Nanobody mutations against a clostridial ACT domain-containing protein

Target, an ACT domain-containing protein from Clostridia: MAIKQLTVFIQNKKGSVASVTEILSKNNVNLRALSIAETQDFGILRIVVNDNQTAEKVLTENGYLIKNIDIVGVKIGDEPGQLTSALNVLDYAGINVEYLYAFMARTEKHAYVVLRVEENEEAECVLTNAGFKLITQADVDKL

Starting nanobody, numbered sequentially: DVQLVESGGGLVQPGGSLRLSCAASESIFRNDPMAWYRQGPGEQRELVAVITDGGKTLYADSVKGRFTISRDNAKNMVYLLMSNLRPEDTAVYYCNREYIEPWGQGTQVTVSS

The two are predicted to dock like this:
Amino acid sequence: MAIKQLTVFIQNKKGSVASVTEILSKNNVNLRALSIAETQDFGILRIVVNDNQTAEKVLTENGYLIKNIDIVGVKIGDEPGQLTSALNVLDYAGINVEYLYAFMARTEKHAYVVLRVEENEEAECVLTNAGFKLITQADVDKL
Amino acid sequence: DVQLVESGGGLVQPGGSLRLSCAASESIFRNDPMAWYRQGPGEQRELVAVITDGGKTLYADSVKGRFTISRDNAKNMVYLLMSNLRPEDTAVYYCNREYIEPWGQGTQVTVSS
Repeated sequence: MAIKQLTVFIQNKKGSVASVTEILSKNNVNLRALSIAETQDFGILRIVVNDNQTAEKVLTENGYLIKNIDIVGVKIGDEPGQLTSALNVLDYAGINVEYLYAFMARTEKHAYVVLRVEENEEAECVLTNAGFKLITQADVDKL
Repeated sequence: DVQLVESGGGLVQPGGSLRLSCAASESIFRNDPMAWYRQGPGEQRELVAVITDGGKTLYADSVKGRFTISRDNAKNMVYLLMSNLRPEDTAVYYCNREYIEPWGQGTQVTVSS
């Protein structure tokens, strides 16, 4: 049920993000979502792509330090309060969201977000019981 | 309550060595990459070194060849061996995973003549 995120550790940020995206593009890998945590001299790039296996391979071959992890994806309606409702459901269940970010692409009137939590299966269960739709890796590949 | 505890800092002369330790709770340590960051006066935190759960490492250019990061997964410990210290290495040093809350109190390293 979980989707894959690549975490890429980036030193010397001048041109580093562009280089990562260029490598992905040259290998026909589409970037679906990204987030960066950064300071002056480094970045931690979090990405979701349509071909996680190829992305992992090519970035590793180009000398990037990476980690592939499982992360929760959820479909959010575009009405006010939809994201808040999902976060409140998790909070009520005692599930901490360590970070989140959104997909770049949208379909109709919906957005997709990814959530980092400690226990993916617990969060997935809570969200589905509250009526939210989860995103599969097949969904990510088709977006 | 506090899930990351840094220690081992102190005052050292240029060219000296220190070994920092980080005790992390099991919920933080798991399969995550662990890293050392540092923050000098009036500066933002910067990445110093990272180590994956499988032992692969990355170093900031400013410390490459002088610092060594290591981890003991059985003890939930991360270490930073600092050699040939310079005044510009003066900072509060923090361990963390992928730049995610919570942060520890840090440990002060001061390199002065």

All structures and binding outcomes here are computed rather than measured.

1. What follows from mutating binder isoleucine 100 to aspartate? Prediction: Computed binding drops sharply. In CDR3, Ile100 rests against target Glu98 and Tyr99, whereas the mutant cannot be placed reliably. Losing that packing and bringing a negative charge near a glutamate may both hurt.

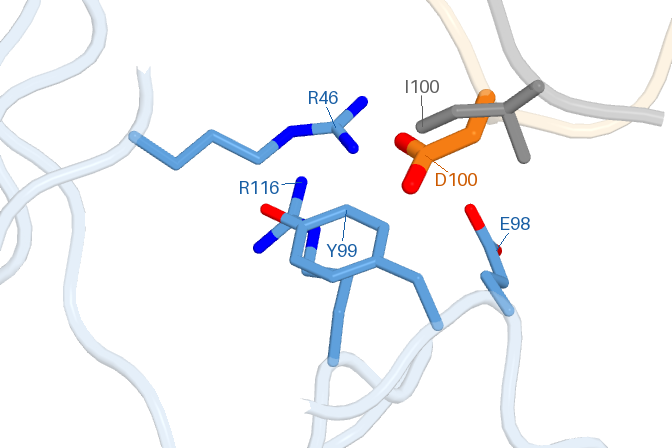
Isoleucine 100 (gray) to aspartate (orange), with target Arg46, Glu98, Tyr99 and Arg116 (blue). These views use one predicted model apiece and draw its polar contacts as dashes; the text goes by what most predictions agree on, which may be fewer bonds.

2. How does the starting binder fare with proline 33 to alanine, threonine 52 to isoleucine, lysine 56 to arginine and tyrosine 99 to leucine? Prediction: Predicted affinity is higher, making this design the incumbent, the base for further mutations. Ala33 still meets target Phe9, which Ile52 now also reaches, and Arg56 settles against target Leu65. Leu99 keeps target Ala37 and Phe42, trading Thr39 for Glu38 and Ile44. Better nonpolar packing is plausible, though no single mutation can be credited.

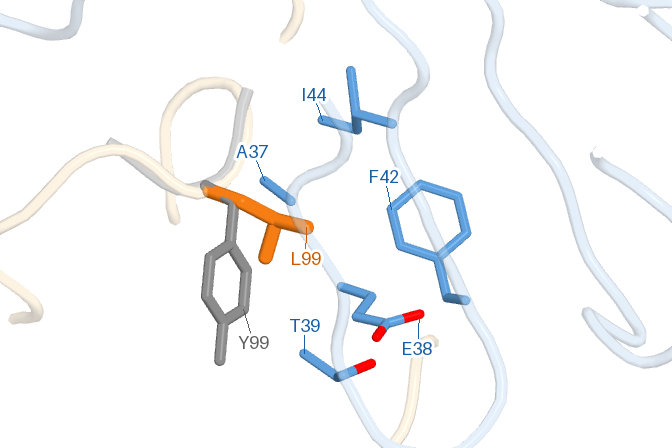
Tyrosine 99 to leucine, with target Ala37, Phe42 and Ile44.

3. Does changing binder isoleucine 100 to leucine matter? Prediction: Computed binding is about level, so Ile100 stays. Both isomers lie against target Glu98 and Tyr99, suggesting that either shape fits.

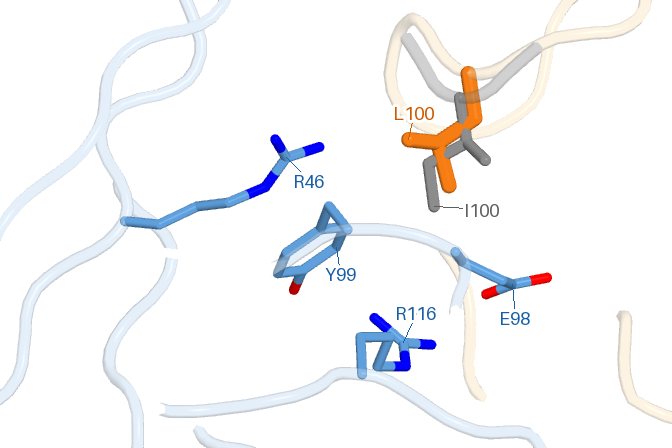
Isoleucine 100 to leucine, with target Glu98 and Tyr99.

4. What if the binder combines serine 27 to tryptophan, arginine 30 to proline, arginine 97 to lysine and leucine 99 to arginine? Prediction: The calculation strongly disfavors this design. In the incumbent, Ser27 and Arg30 only graze the target, Arg97 pairs with target Glu98, and Leu99 occupies a largely nonpolar patch. Charge in that patch is a suspect, but no dependable structure emerges to show the cause.

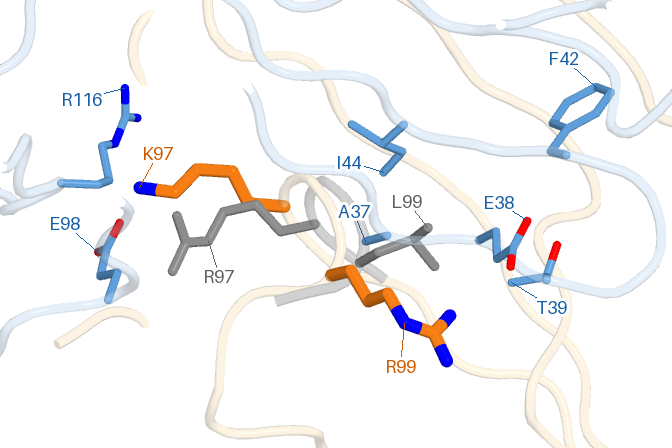
Leucine 99 to arginine and arginine 97 to lysine, with target Phe42, Ile44 and Glu98.

5. What about binder asparagine 31 to tyrosine, isoleucine 52 to leucine, leucine 99 to tyrosine and isoleucine 100 to arginine? Prediction: Predicted affinity is far lower. The mutant's placement is too uncertain to tell what becomes of Asn31's backbone hydrogen bond with target Lys67 or the other residues' packing. Position 100 may tolerate charge poorly, as aspartate suggested, but the effects cannot be separated.

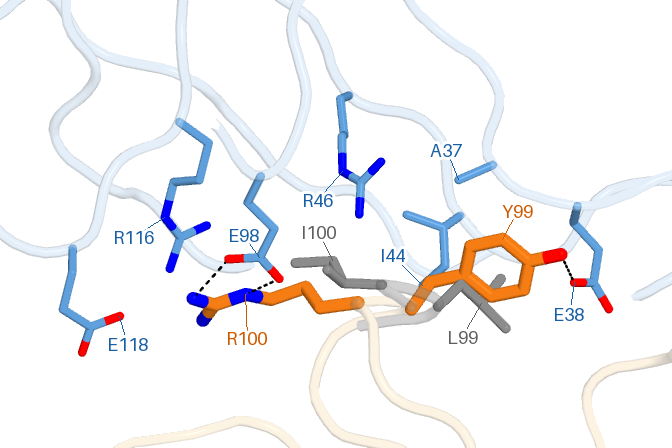
Leucine 99 to tyrosine and isoleucine 100 to arginine, with target Ala37, Ile44 and Glu98.

6. What is the effect of binder glutamate 98 to alanine? Prediction: Computed binding goes down. This CDR3 residue keeps its backbone hydrogen bond with target Arg46, but exchanges salt bridges to target Lys67 and Arg116 for contact with Phe9 and Ile44. The new packing apparently cannot compensate, even with binder Asp53 now pairing with target Lys67.

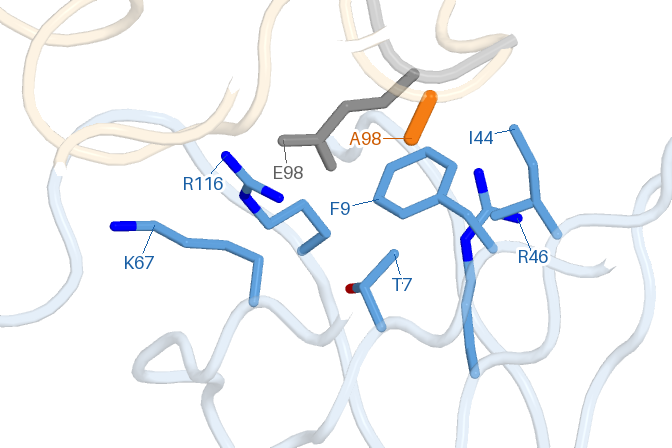
Glutamate 98 to alanine, with target Phe9, Ile44, Lys67 and Arg116.

7. How does binder leucine 99 to lysine compare? Prediction: It is heavily disfavored by the calculation. Lysine still touches target Ala37 and hydrogen-bonds to the Glu38 backbone, but loses Phe42 and Ile44. A charged tip seems a poor match for those hydrophobic side chains.

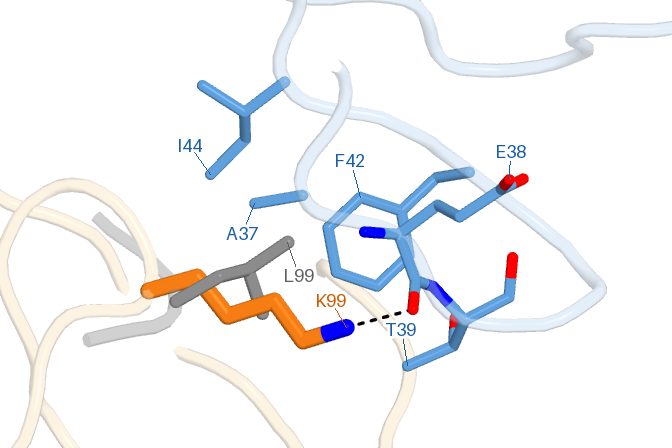
Leucine 99 to lysine, with target Ala37, Glu38, Phe42 and Ile44.

8. What does binder glycine 54 to glutamate do? Prediction: Computed binding goes up, and Glu54 joins the incumbent. Neither residue at this CDR2 position makes lasting contact with the target, so the contacts leave the gain unexplained.

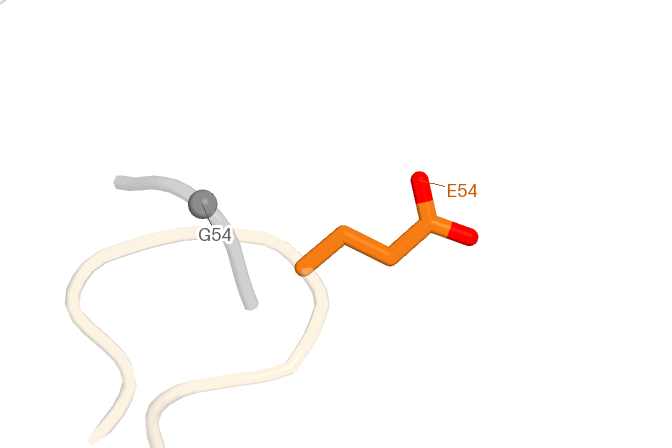
Glycine 54 to glutamate, with the old binder laid onto the new pose and no target residue near enough to draw.

9. Where does binder leucine 99 to valine lead? Prediction: Predicted affinity is lower. Valine retains target Ala37 and Ile44 but gives up Glu38 and Phe42. Being nonpolar is apparently insufficient without leucine's extra reach.

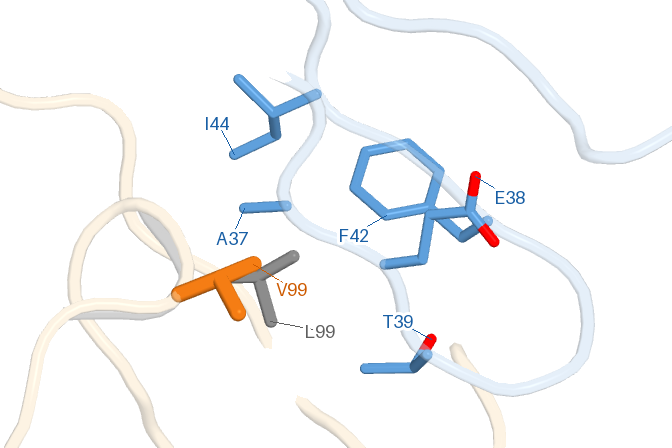
Leucine 99 to valine, with target Ala37, Glu38, Phe42 and Ile44.

10. What comes of binder aspartate 32 to arginine, leucine 58 to phenylalanine, tyrosine 59 to arginine and arginine 97 to tyrosine? Prediction: Computed binding falls steeply. Asp32 formed a salt bridge with target Arg116; Arg32 puts a like charge there while pairing with target Glu98, whose bridge to binder position 97 disappears. Phe58 loses target Leu65, and Arg59 makes no consistent contact. Disrupted charge pairing may contribute, although no mutation is isolated.

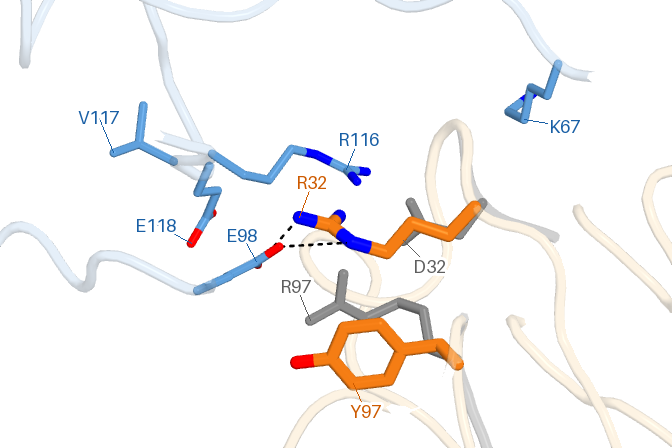
Aspartate 32 to arginine and arginine 97 to tyrosine, with target Glu98 and Arg116.

11. How does the binder respond to isoleucine 28 to aspartate? Prediction: Predicted affinity is essentially unchanged, and the incumbent stands. This CDR1 position loses its contact with target Glu118, which therefore seems to contribute little.

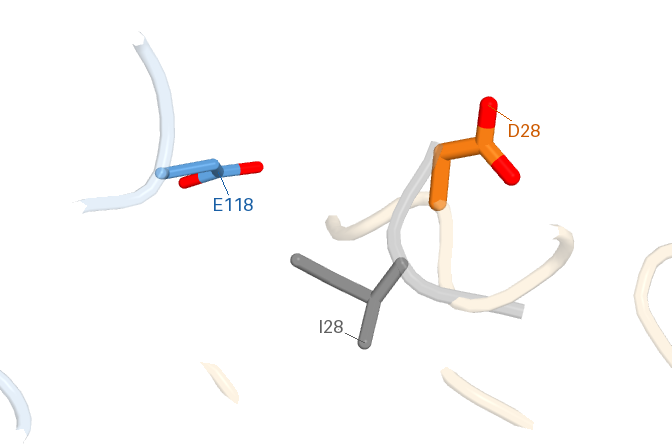
Isoleucine 28 to aspartate, with target Glu118.

12. What happens with binder threonine 57 to serine? Prediction: The calculation has no clear preference, so Thr57 remains. Either residue merely brushes target Leu65, and binder Val50 loses its own contact there without evident cost.

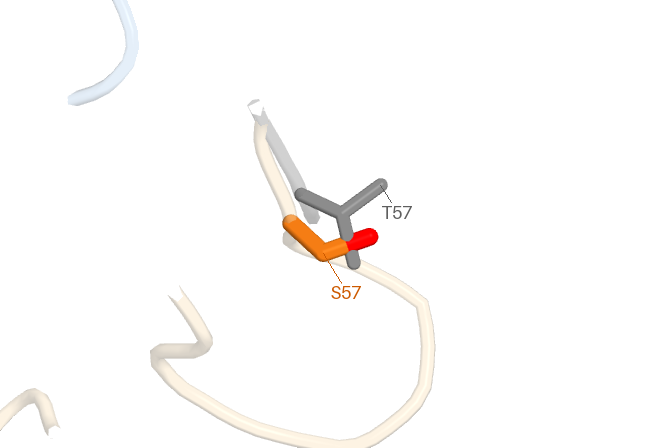
Threonine 57 to serine, with no target residue near enough to draw.

13. What results from binder aspartate 32 to tryptophan? Prediction: The calculation favors it, and it becomes the incumbent. The CDR1 salt bridge to target Arg116 gives way to a ring lying against target Glu98, Tyr99 and Arg116, plus a hydrogen bond to Glu118. Binder Asn31 gains a backbone hydrogen bond with target Arg116, and binder Arg97 no longer sits near that like charge. Broader contact and less repulsion probably outweigh the lost bridge.

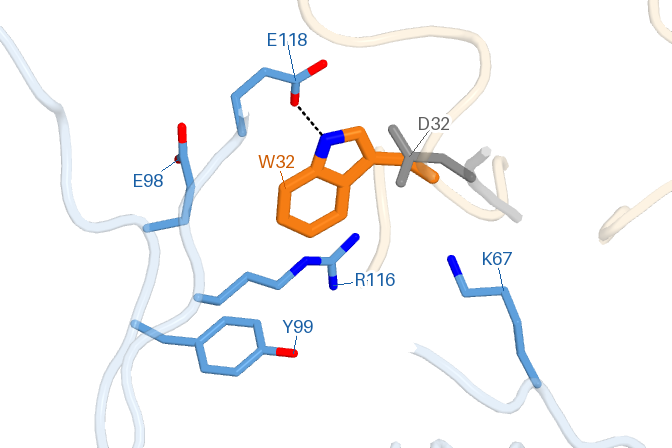
Aspartate 32 to tryptophan, with target Glu98, Tyr99, Arg116 and Glu118.

14. How does binder leucine 58 to tyrosine fare? Prediction: Predicted affinity is lower. Tyrosine preserves this CDR2 position's packing against target Gln11 and adds a hydrogen bond to it, so the contacts do not account for the decline.

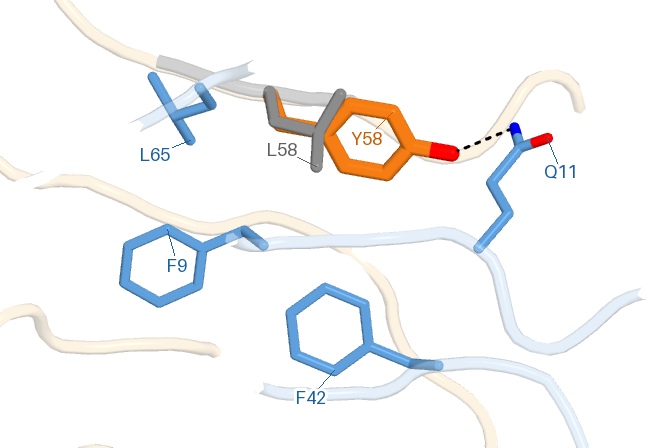
Leucine 58 to tyrosine, with target Phe9, Gln11, Phe42 and Leu65.

15. What if the binder takes serine 27 to glycine, isoleucine 52 to valine, leucine 58 to phenylalanine and glutamate 98 to glutamine? Prediction: Computed binding goes far down. Gly27 loses only a glancing contact, Val52 keeps isoleucine's partners, and Phe58 leaves target Gln11. Gln98 meets target Phe9 and Ile44 but forfeits the bonds to Arg46, Lys67 and Arg116. The lost charge echoes the alanine result, though the other mutations may share responsibility.

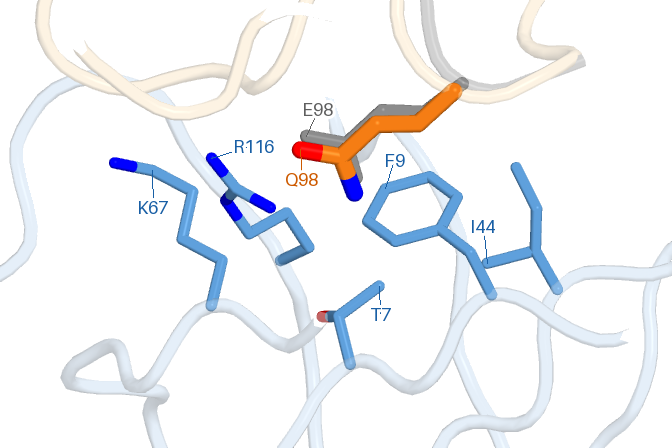
Glutamate 98 to glutamine, with target Phe9, Ile44, Lys67 and Arg116.

Design 13 is the best overall, with far higher predicted affinity than the start. It carries Trp32, Ala33, Ile52, Glu54, Arg56 and Leu99: DVQLVESGGGLVQPGGSLRLSCAASESIFRNWAMAWYRQGPGEQRELVAVIIDEGRTLYADSVKGRFTISRDNAKNMVYLLMSNLRPEDTAVYYCNRELIEPWGQGTQVTVSS

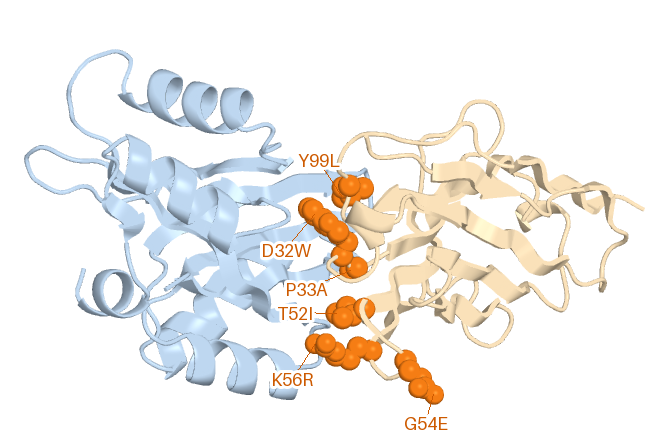
The final complex, with the target pale blue, the binder pale orange and mutated side chains as orange spheres.

In the binder's CDR3, the predictions favor glutamate at 98 for target Lys67 and Arg116, leucine at 99 for target Ala37, Phe42 and Ile44, and isoleucine or leucine at 100 beside target Tyr99. In CDR1, they favor tryptophan at 32 against target Glu98, Tyr99 and Arg116. Binder Ala33, Ile52 and Arg56 cover target Phe9 and Leu65 but are supported only as a group with Leu99, while Glu54 is favored without a steady contact.

The calculations argue against removing the binder's charge at 98, lysine or the shorter valine at 99, aspartate at 100 and tyrosine at 58. An added hydrogen bond alone does not ensure higher predicted affinity.